Mutating a minibinder against a GFA family protein

The target is a GFA family protein from Alphaproteobacteria: MIQASCHCGAVRMEIDQAPPQVTDCNCGLCHKLGVLWAYYQQPQVRMTGETVAYMQGDRTLTSHHCPTCGCTTHWQTLNPKSQRMAVNARLMPPELLAGMTVEKLDGAHDFEVLGHYAFGTLPTG

The starting binder is a 64-residue minibinder: GEFERLYKEARELMRKVKKKYGEDANYLYDEMNEAKDFNIYGYVEKALKAIREVIEEQKELLAQ

Modelled complex:
């Protein structure tokens, strides 16, 4: 069981399990957001608090953020036959990300996996 | 391993299916993503079954 939240605490998530890896997508939106995605089915993530949806491009998904502090919280598919979603793993406890396998995804072009790296941690103040 | 090779095959086939069918083929990306999730979370037999089914459907679509 993982607890995650936006910076101000207005949006909170209870998540069934830690992700085995996260995804670093280089598409225009994901690059600007600076997020790492952890994929789930919607029932695995229980959310409280209100978010604002942003939809662009081919309109296949919505990206969500906290209206108070601006943290990106999740995205979800608009496909009514799917419950697939992603949580912004940077909202999880920082120690969970230390050494986490990160998949580098070429979302800017063809969604090829470019490689994997370990999430680096340095002492931060 | 075996999933990664099959997934790469499905991606190669997907390029061809997408060229032929356009947006009508997009549901196959969702199925590929579901298979990949199974593999990532350690449900390898489910992942292999799922990705093989995607490949079979892609081959059927290309044969039409």
């Amino acid at each position: 069981m993982i607890q995650a939240s936006c910076h101000c605490g207005a949006v909170r998530m209870e998540i069934d399990q830690a992700p085995p890896q996260v995804t670093d997508c280089n598409c225009g939106l994901c690059h600007k957001l600076g997020v790492l995605w952890a994929y789930y089915q919607q029932p695995q993530v229980r959310m409280t608090g209100e978010t604002v949806a942003y939809m662009q491009g081919d309109r296949t998904l919505t990206s969500h953020h906290c209206p108070t502090c601006g943290c990106t919280t999740h995205w979800q598919t608009l496909n009514p036959k799917s419950q697939r979603m992603a949580v912004n793993a940077r909202l999880m406890p920082p120690e969970l990300l230390a050494g986490m396998t990160v998949e580098k995804l070429d979302g800017a072009h063809d969604f090829e996996v470019l490689g994997h790296y370990a999430f680096g941690t340095l002492p931060t103040g | 391993g075996e999933f990664e090779r099959l997934y790469k095959e499905a991606r190669e086939l997907m390029r061809k299916v997408k060229k032929k069918y356009g947006e009508d083929a997009n549901y196959l990306y969702d199925e590929m993503n579901e298979a990949k999730d199974f593999n990532i979370y350690g449900y390898v037999e489910k992942a292999l079954k799922a990705i093989r089914e995607v490949i079979e459907e892609q081959k059927e679509l290309l044969a039409q």

Binding was never measured, and every structure and outcome here comes from a computational prediction.

The first candidate, E31Y, was predicted to leave binding about the same. Neither glutamate nor tyrosine at this position in the binder's second helix made a steady contact with the target. The starting sequence remained the best design so far.

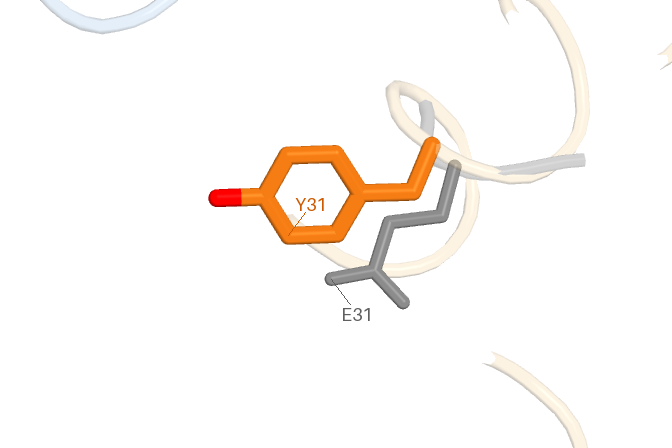
E31Y has no target residue near enough to draw; close-ups show the old side chain in gray, the new one in orange and target residues in blue. Dashes in these pictures mark polar contacts in a single prediction; some don't hold up in repeat predictions, and the text doesn't count them.

R11Y, in the first helix, was predicted to impair binding. The binder's Arg11 had hydrogen-bonded to the backbone of target Asp110 and Phe111 and formed a salt bridge with Glu112. Tyrosine lay against all three and hydrogen-bonded to Asp110, but the salt bridge was gone. This acidic loop probably prefers a positive charge, and Arg11 stayed.

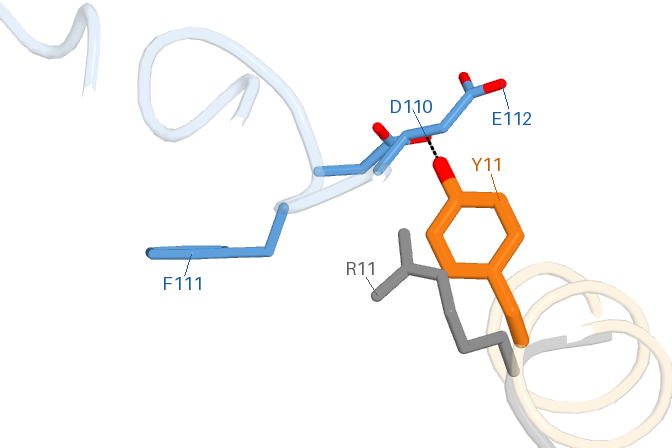
R11Y beside target Asp110, Phe111 and Glu112.

E34D was predicted to be tolerated, with no real gain, and was not kept. The binder's Glu34 only grazed target Gln41 and Ser82, and the shorter aspartate grazed Gln41 alone, so little was at stake.

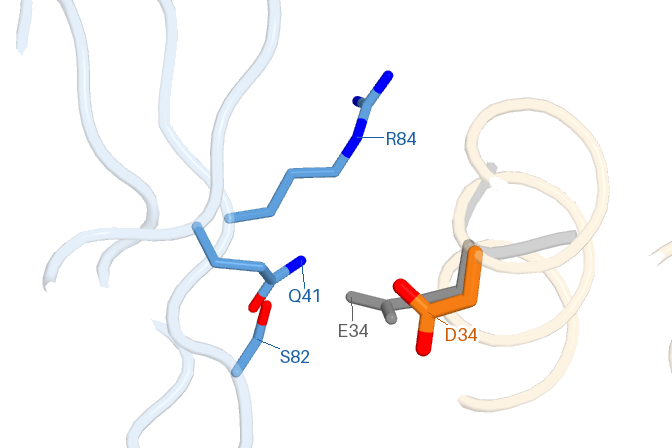
E34D near target Gln41, Ser82 and Arg84.

With N33F, the binder was more likely to bind, by the model. Asparagine had rested against target Arg84, while phenylalanine reached both Arg84 and Phe111, plausibly because a flat ring suits both an arginine and an aromatic neighbor. The binder's Tyr29 also settled against Phe111, its Arg11 gained a salt bridge with Asp110, and its Glu34 hydrogen-bonded to Ser82. This became the best design so far.

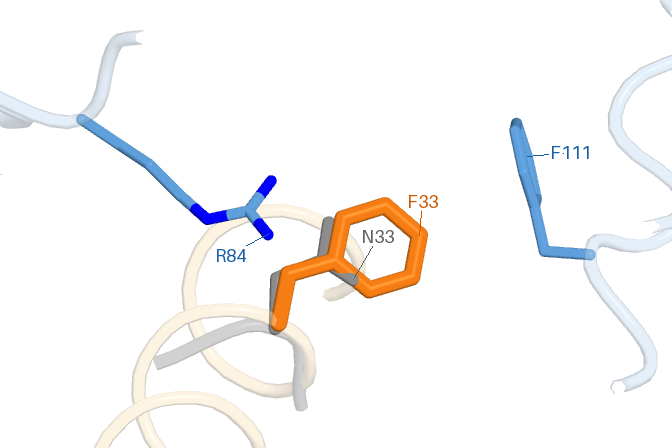
N33F with target Arg84 and Phe111.

K36R was predicted to diminish binding and was dropped. Both lysine and arginine formed a salt bridge with target Glu103. Elsewhere, the binder's Asn26 gained a hydrogen bond to target Asp58, and its Glu34 switched partners from Ser82 to Gln41. These contacts don't explain the decline.

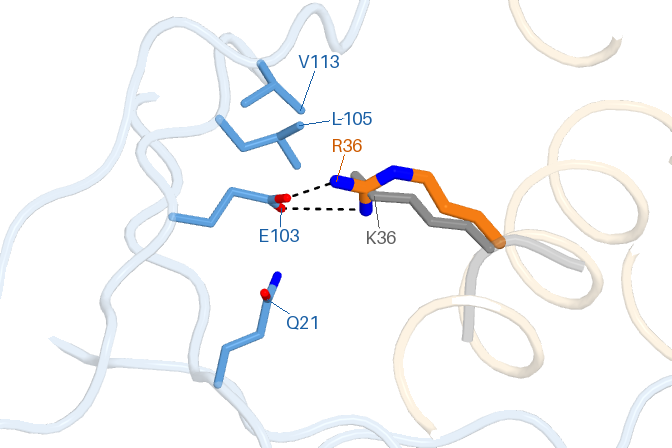
K36R among target Gln21, Glu103, Leu105 and Val113.

The double mutation E31Y/E34T was predicted to improve binding. This time the binder's Tyr31 hydrogen-bonded to target Asn79, while Thr34 gave up the bond to Ser82 and only brushed Gln41, Ser82 and Arg84. Binder Asn26 and Asp30 gained hydrogen bonds to target Asp58 and Thr77, respectively, and binder Asp37 came to rest on Tyr39. E31Y had been neutral before Phe33 was present and E34T was never tried alone, so the credit can't be divided. Both were carried forward.

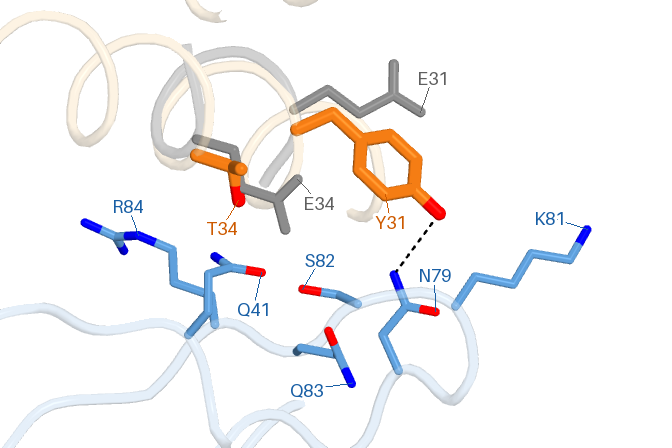
E31Y/E34T near target Gln41, Asn79, Lys81, Ser82 and Arg84.

E23H made no appreciable difference to predicted binding and was left out. Glutamate and histidine each made only glancing contact with target Asp58, suggesting that this position lies at the rim of the interface.

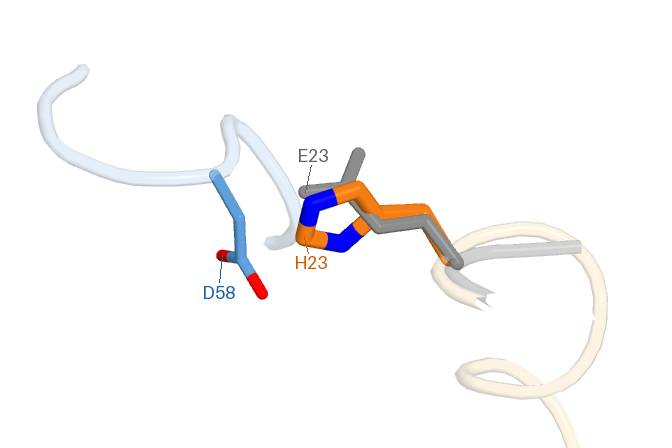
E23H near target Asp58.

T34Y was predicted to be damaging. Tyrosine skimmed only target Gln41, and the binder lost both the hydrogen bond from its Asn26 to Asp58 and the packing of its Asp37 on Tyr39. Since glutamate, aspartate and threonine had all been accommodated, the bulky ring may have disturbed how the helix sat. Thr34 was retained.

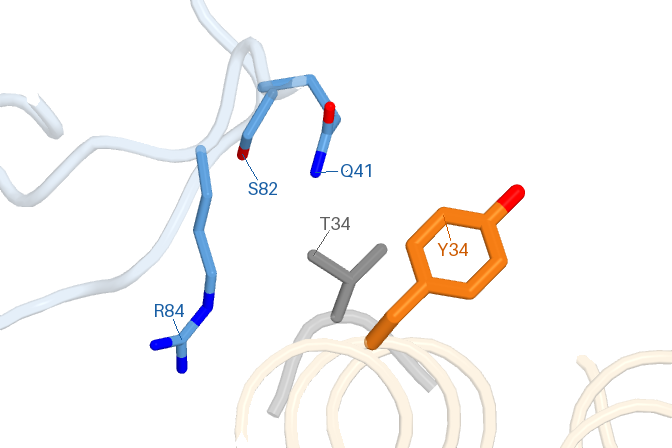
T34Y beside target Gln41, Ser82 and Arg84.

F33L left the binder less likely to bind, by the model. Leucine kept the contact with target Arg84 but, like the original asparagine, missed Phe111. The contacts of binder Asn26, Asp30 and Asp37 with target Asp58, Thr77 and Tyr39 also disappeared. Being hydrophobic was apparently not enough here, and Phe33 stayed.

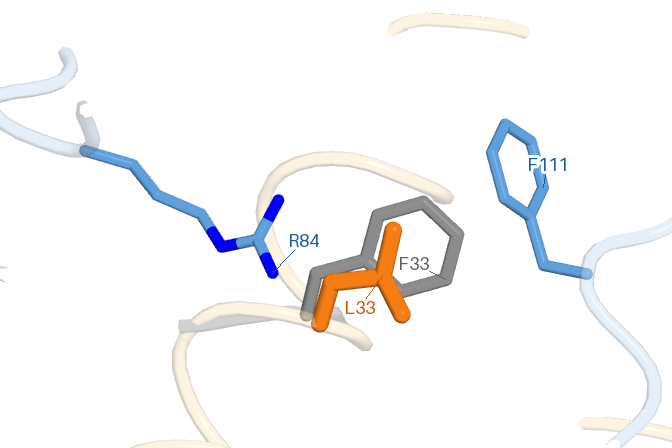
F33L with target Arg84 and Phe111.

M32I was predicted to boost binding, and the candidate became the best design so far. Neither methionine nor isoleucine touched the target steadily. The binder's Phe38 gained packing against target Gln41, while its Arg11 lost the salt bridge with Asp110. Isoleucine may have altered the binder's internal packing, but the contacts don't establish a cause.

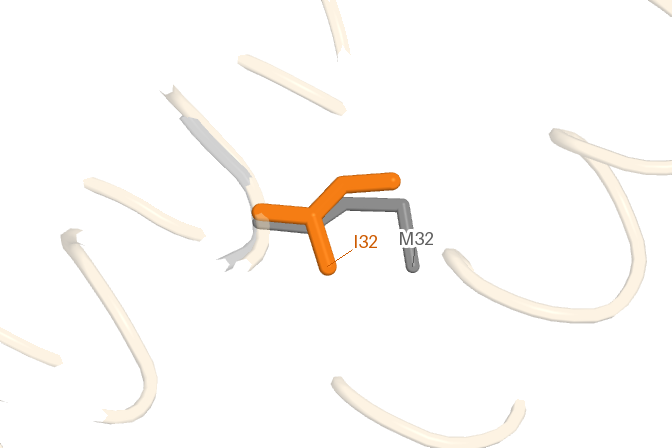
M32I, with no target residue close enough to show.

R11E/Y31R was predicted to impair binding severely and was discarded. The binder's Arg11 had held the target's Asp110 to Glu112 loop, and its Tyr31 had hydrogen-bonded to Asn79 and leaned on Lys81. Neither replacement made a steady contact, and binder Phe38 came away from Gln41. Like charges may have repelled at both sites, glutamate by the acidic loop and arginine by Lys81, though their separate effects are unknown.

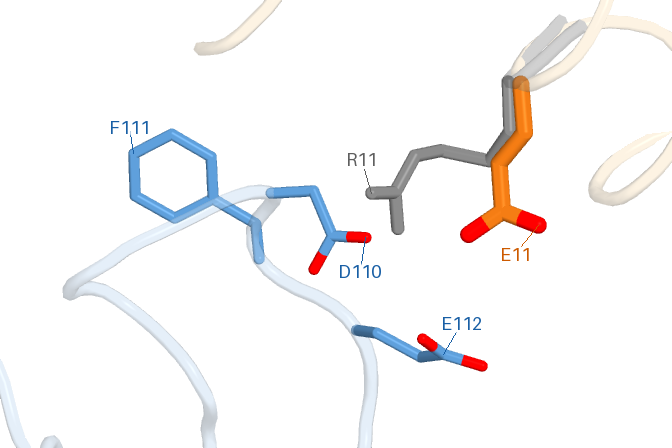
R11E by target Asp110, Phe111 and Glu112.

For Y29W, predicted binding was essentially unchanged. Tryptophan lay against target Phe111 just as tyrosine had, so either ring seemed to serve. The binder kept Tyr29.

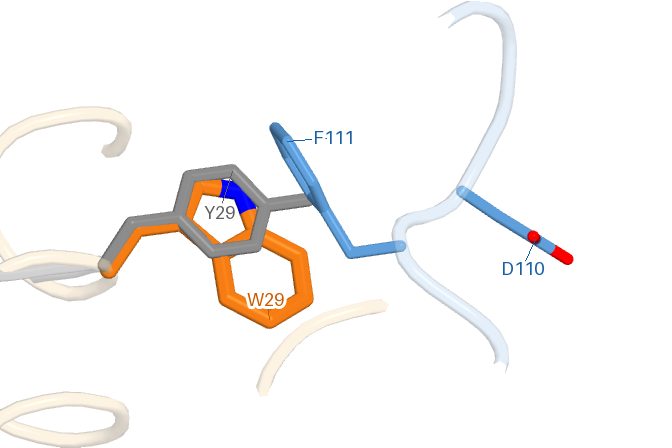
Y29W next to target Asp110 and Phe111.

The model made K36F/Y43T far less likely to bind. The binder's Lys36 had paired with target Glu103, and Tyr43, in a binder loop, had hydrogen-bonded to target Gln17. Neither new residue held a steady contact, and the binder adopted a different pose. The two polar links may have helped fix its orientation, but neither mutation can be blamed individually. Neither was kept.

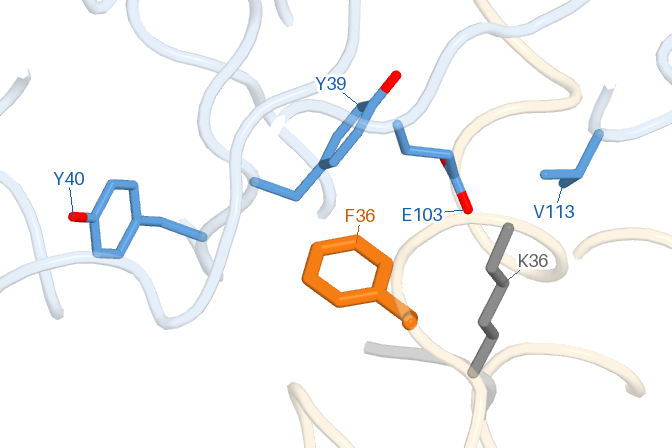
K36F near target Tyr39, Tyr40, Glu103 and Val113.

E23K was predicted to be neutral and was not adopted. Reversing the charge might have drawn the binder toward target Asp58, but lysine merely brushed it, as glutamate and histidine had.

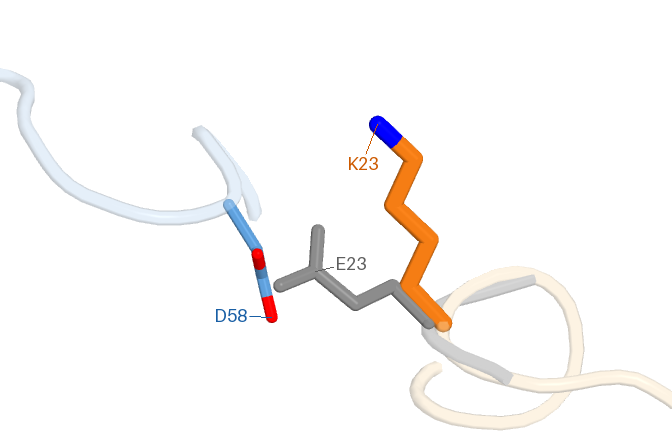
E23K near target Asp58.

F33Y was predicted to diminish binding, so Phe33 remained. Tyrosine still lay against target Arg84 but lost Phe111. Binder Tyr29 also left Phe111 and binder Phe38 left Gln41, although its Asp30 gained a hydrogen bond to Asn79. The added hydroxyl may have fitted poorly where the rings clustered.

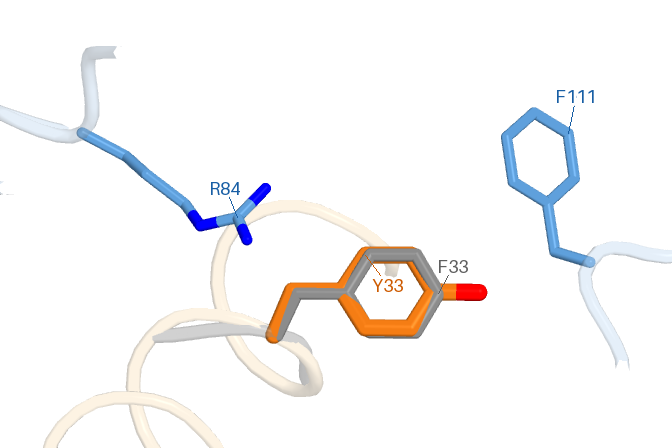
F33Y with target Arg84 and Phe111.

Y29V was predicted to be damaging and was set aside. Valine made no steady contact, probably being too short to reach target Phe111 as tyrosine and tryptophan had. Binder Asn26 and Tyr31 lost their hydrogen bonds to Asp58 and Asn79, and binder Phe38 lost its packing on Gln41. Its Asp30 bonded to Asn79 instead, without making up the difference.

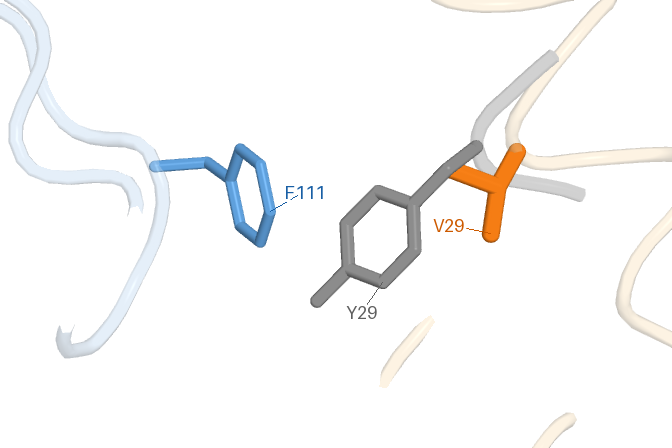
Y29V beside target Phe111.

The best design overall carried E31Y/M32I/N33F/E34T. It had a confidently modelled interface and was predicted to be far more likely to bind than the start.

Its sequence was: GEFERLYKEARELMRKVKKKYGEDANYLYDYIFTAKDFNIYGYVEKALKAIREVIEEQKELLAQ

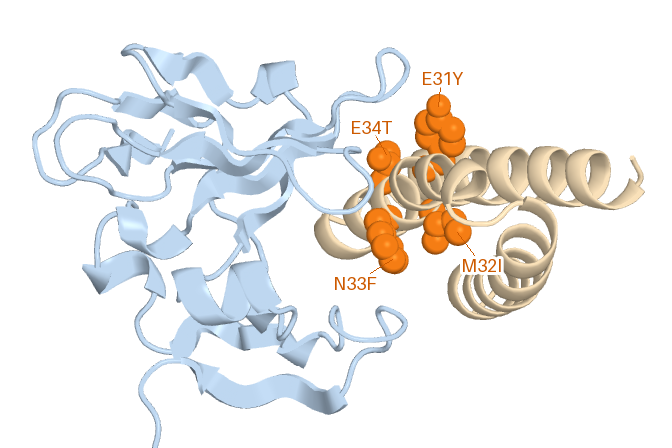
The final complex, with the target in pale blue, the binder in pale orange and side chains that differ from the start as orange spheres.

For this target, the predictions favor aromatic packing around its Phe111, flanked by complementary charges. On the binder, that means phenylalanine at 33 to reach both Phe111 and Arg84, tyrosine or tryptophan at 29, arginine at 11 for the acidic loop, and lysine at 36 for Glu103. They also favor isoleucine over methionine at 32, and Tyr31 together with Thr34, the tyrosine contacting target Asn79 and Lys81. Binder position 23 appeared indifferent to charge.

Other modelled contacts were never tested by a single mutation. Binder Asp37 paired with target Arg84, Ile40 and Tyr41 covered the stretch around target Pro20, and Phe38 lay against Gln41. Binder Asn26, Asp30 and Tyr43 hydrogen-bonded to target Asp58, Thr77 and Gln17, respectively.

The predictions argue against tyrosine at binder positions 11, 33 or 34, leucine at 33, valine at 29 and arginine at 36. The largest predicted losses came from R11E/Y31R and K36F/Y43T, each of which removed a salt bridge and a tyrosine hydrogen bond at once.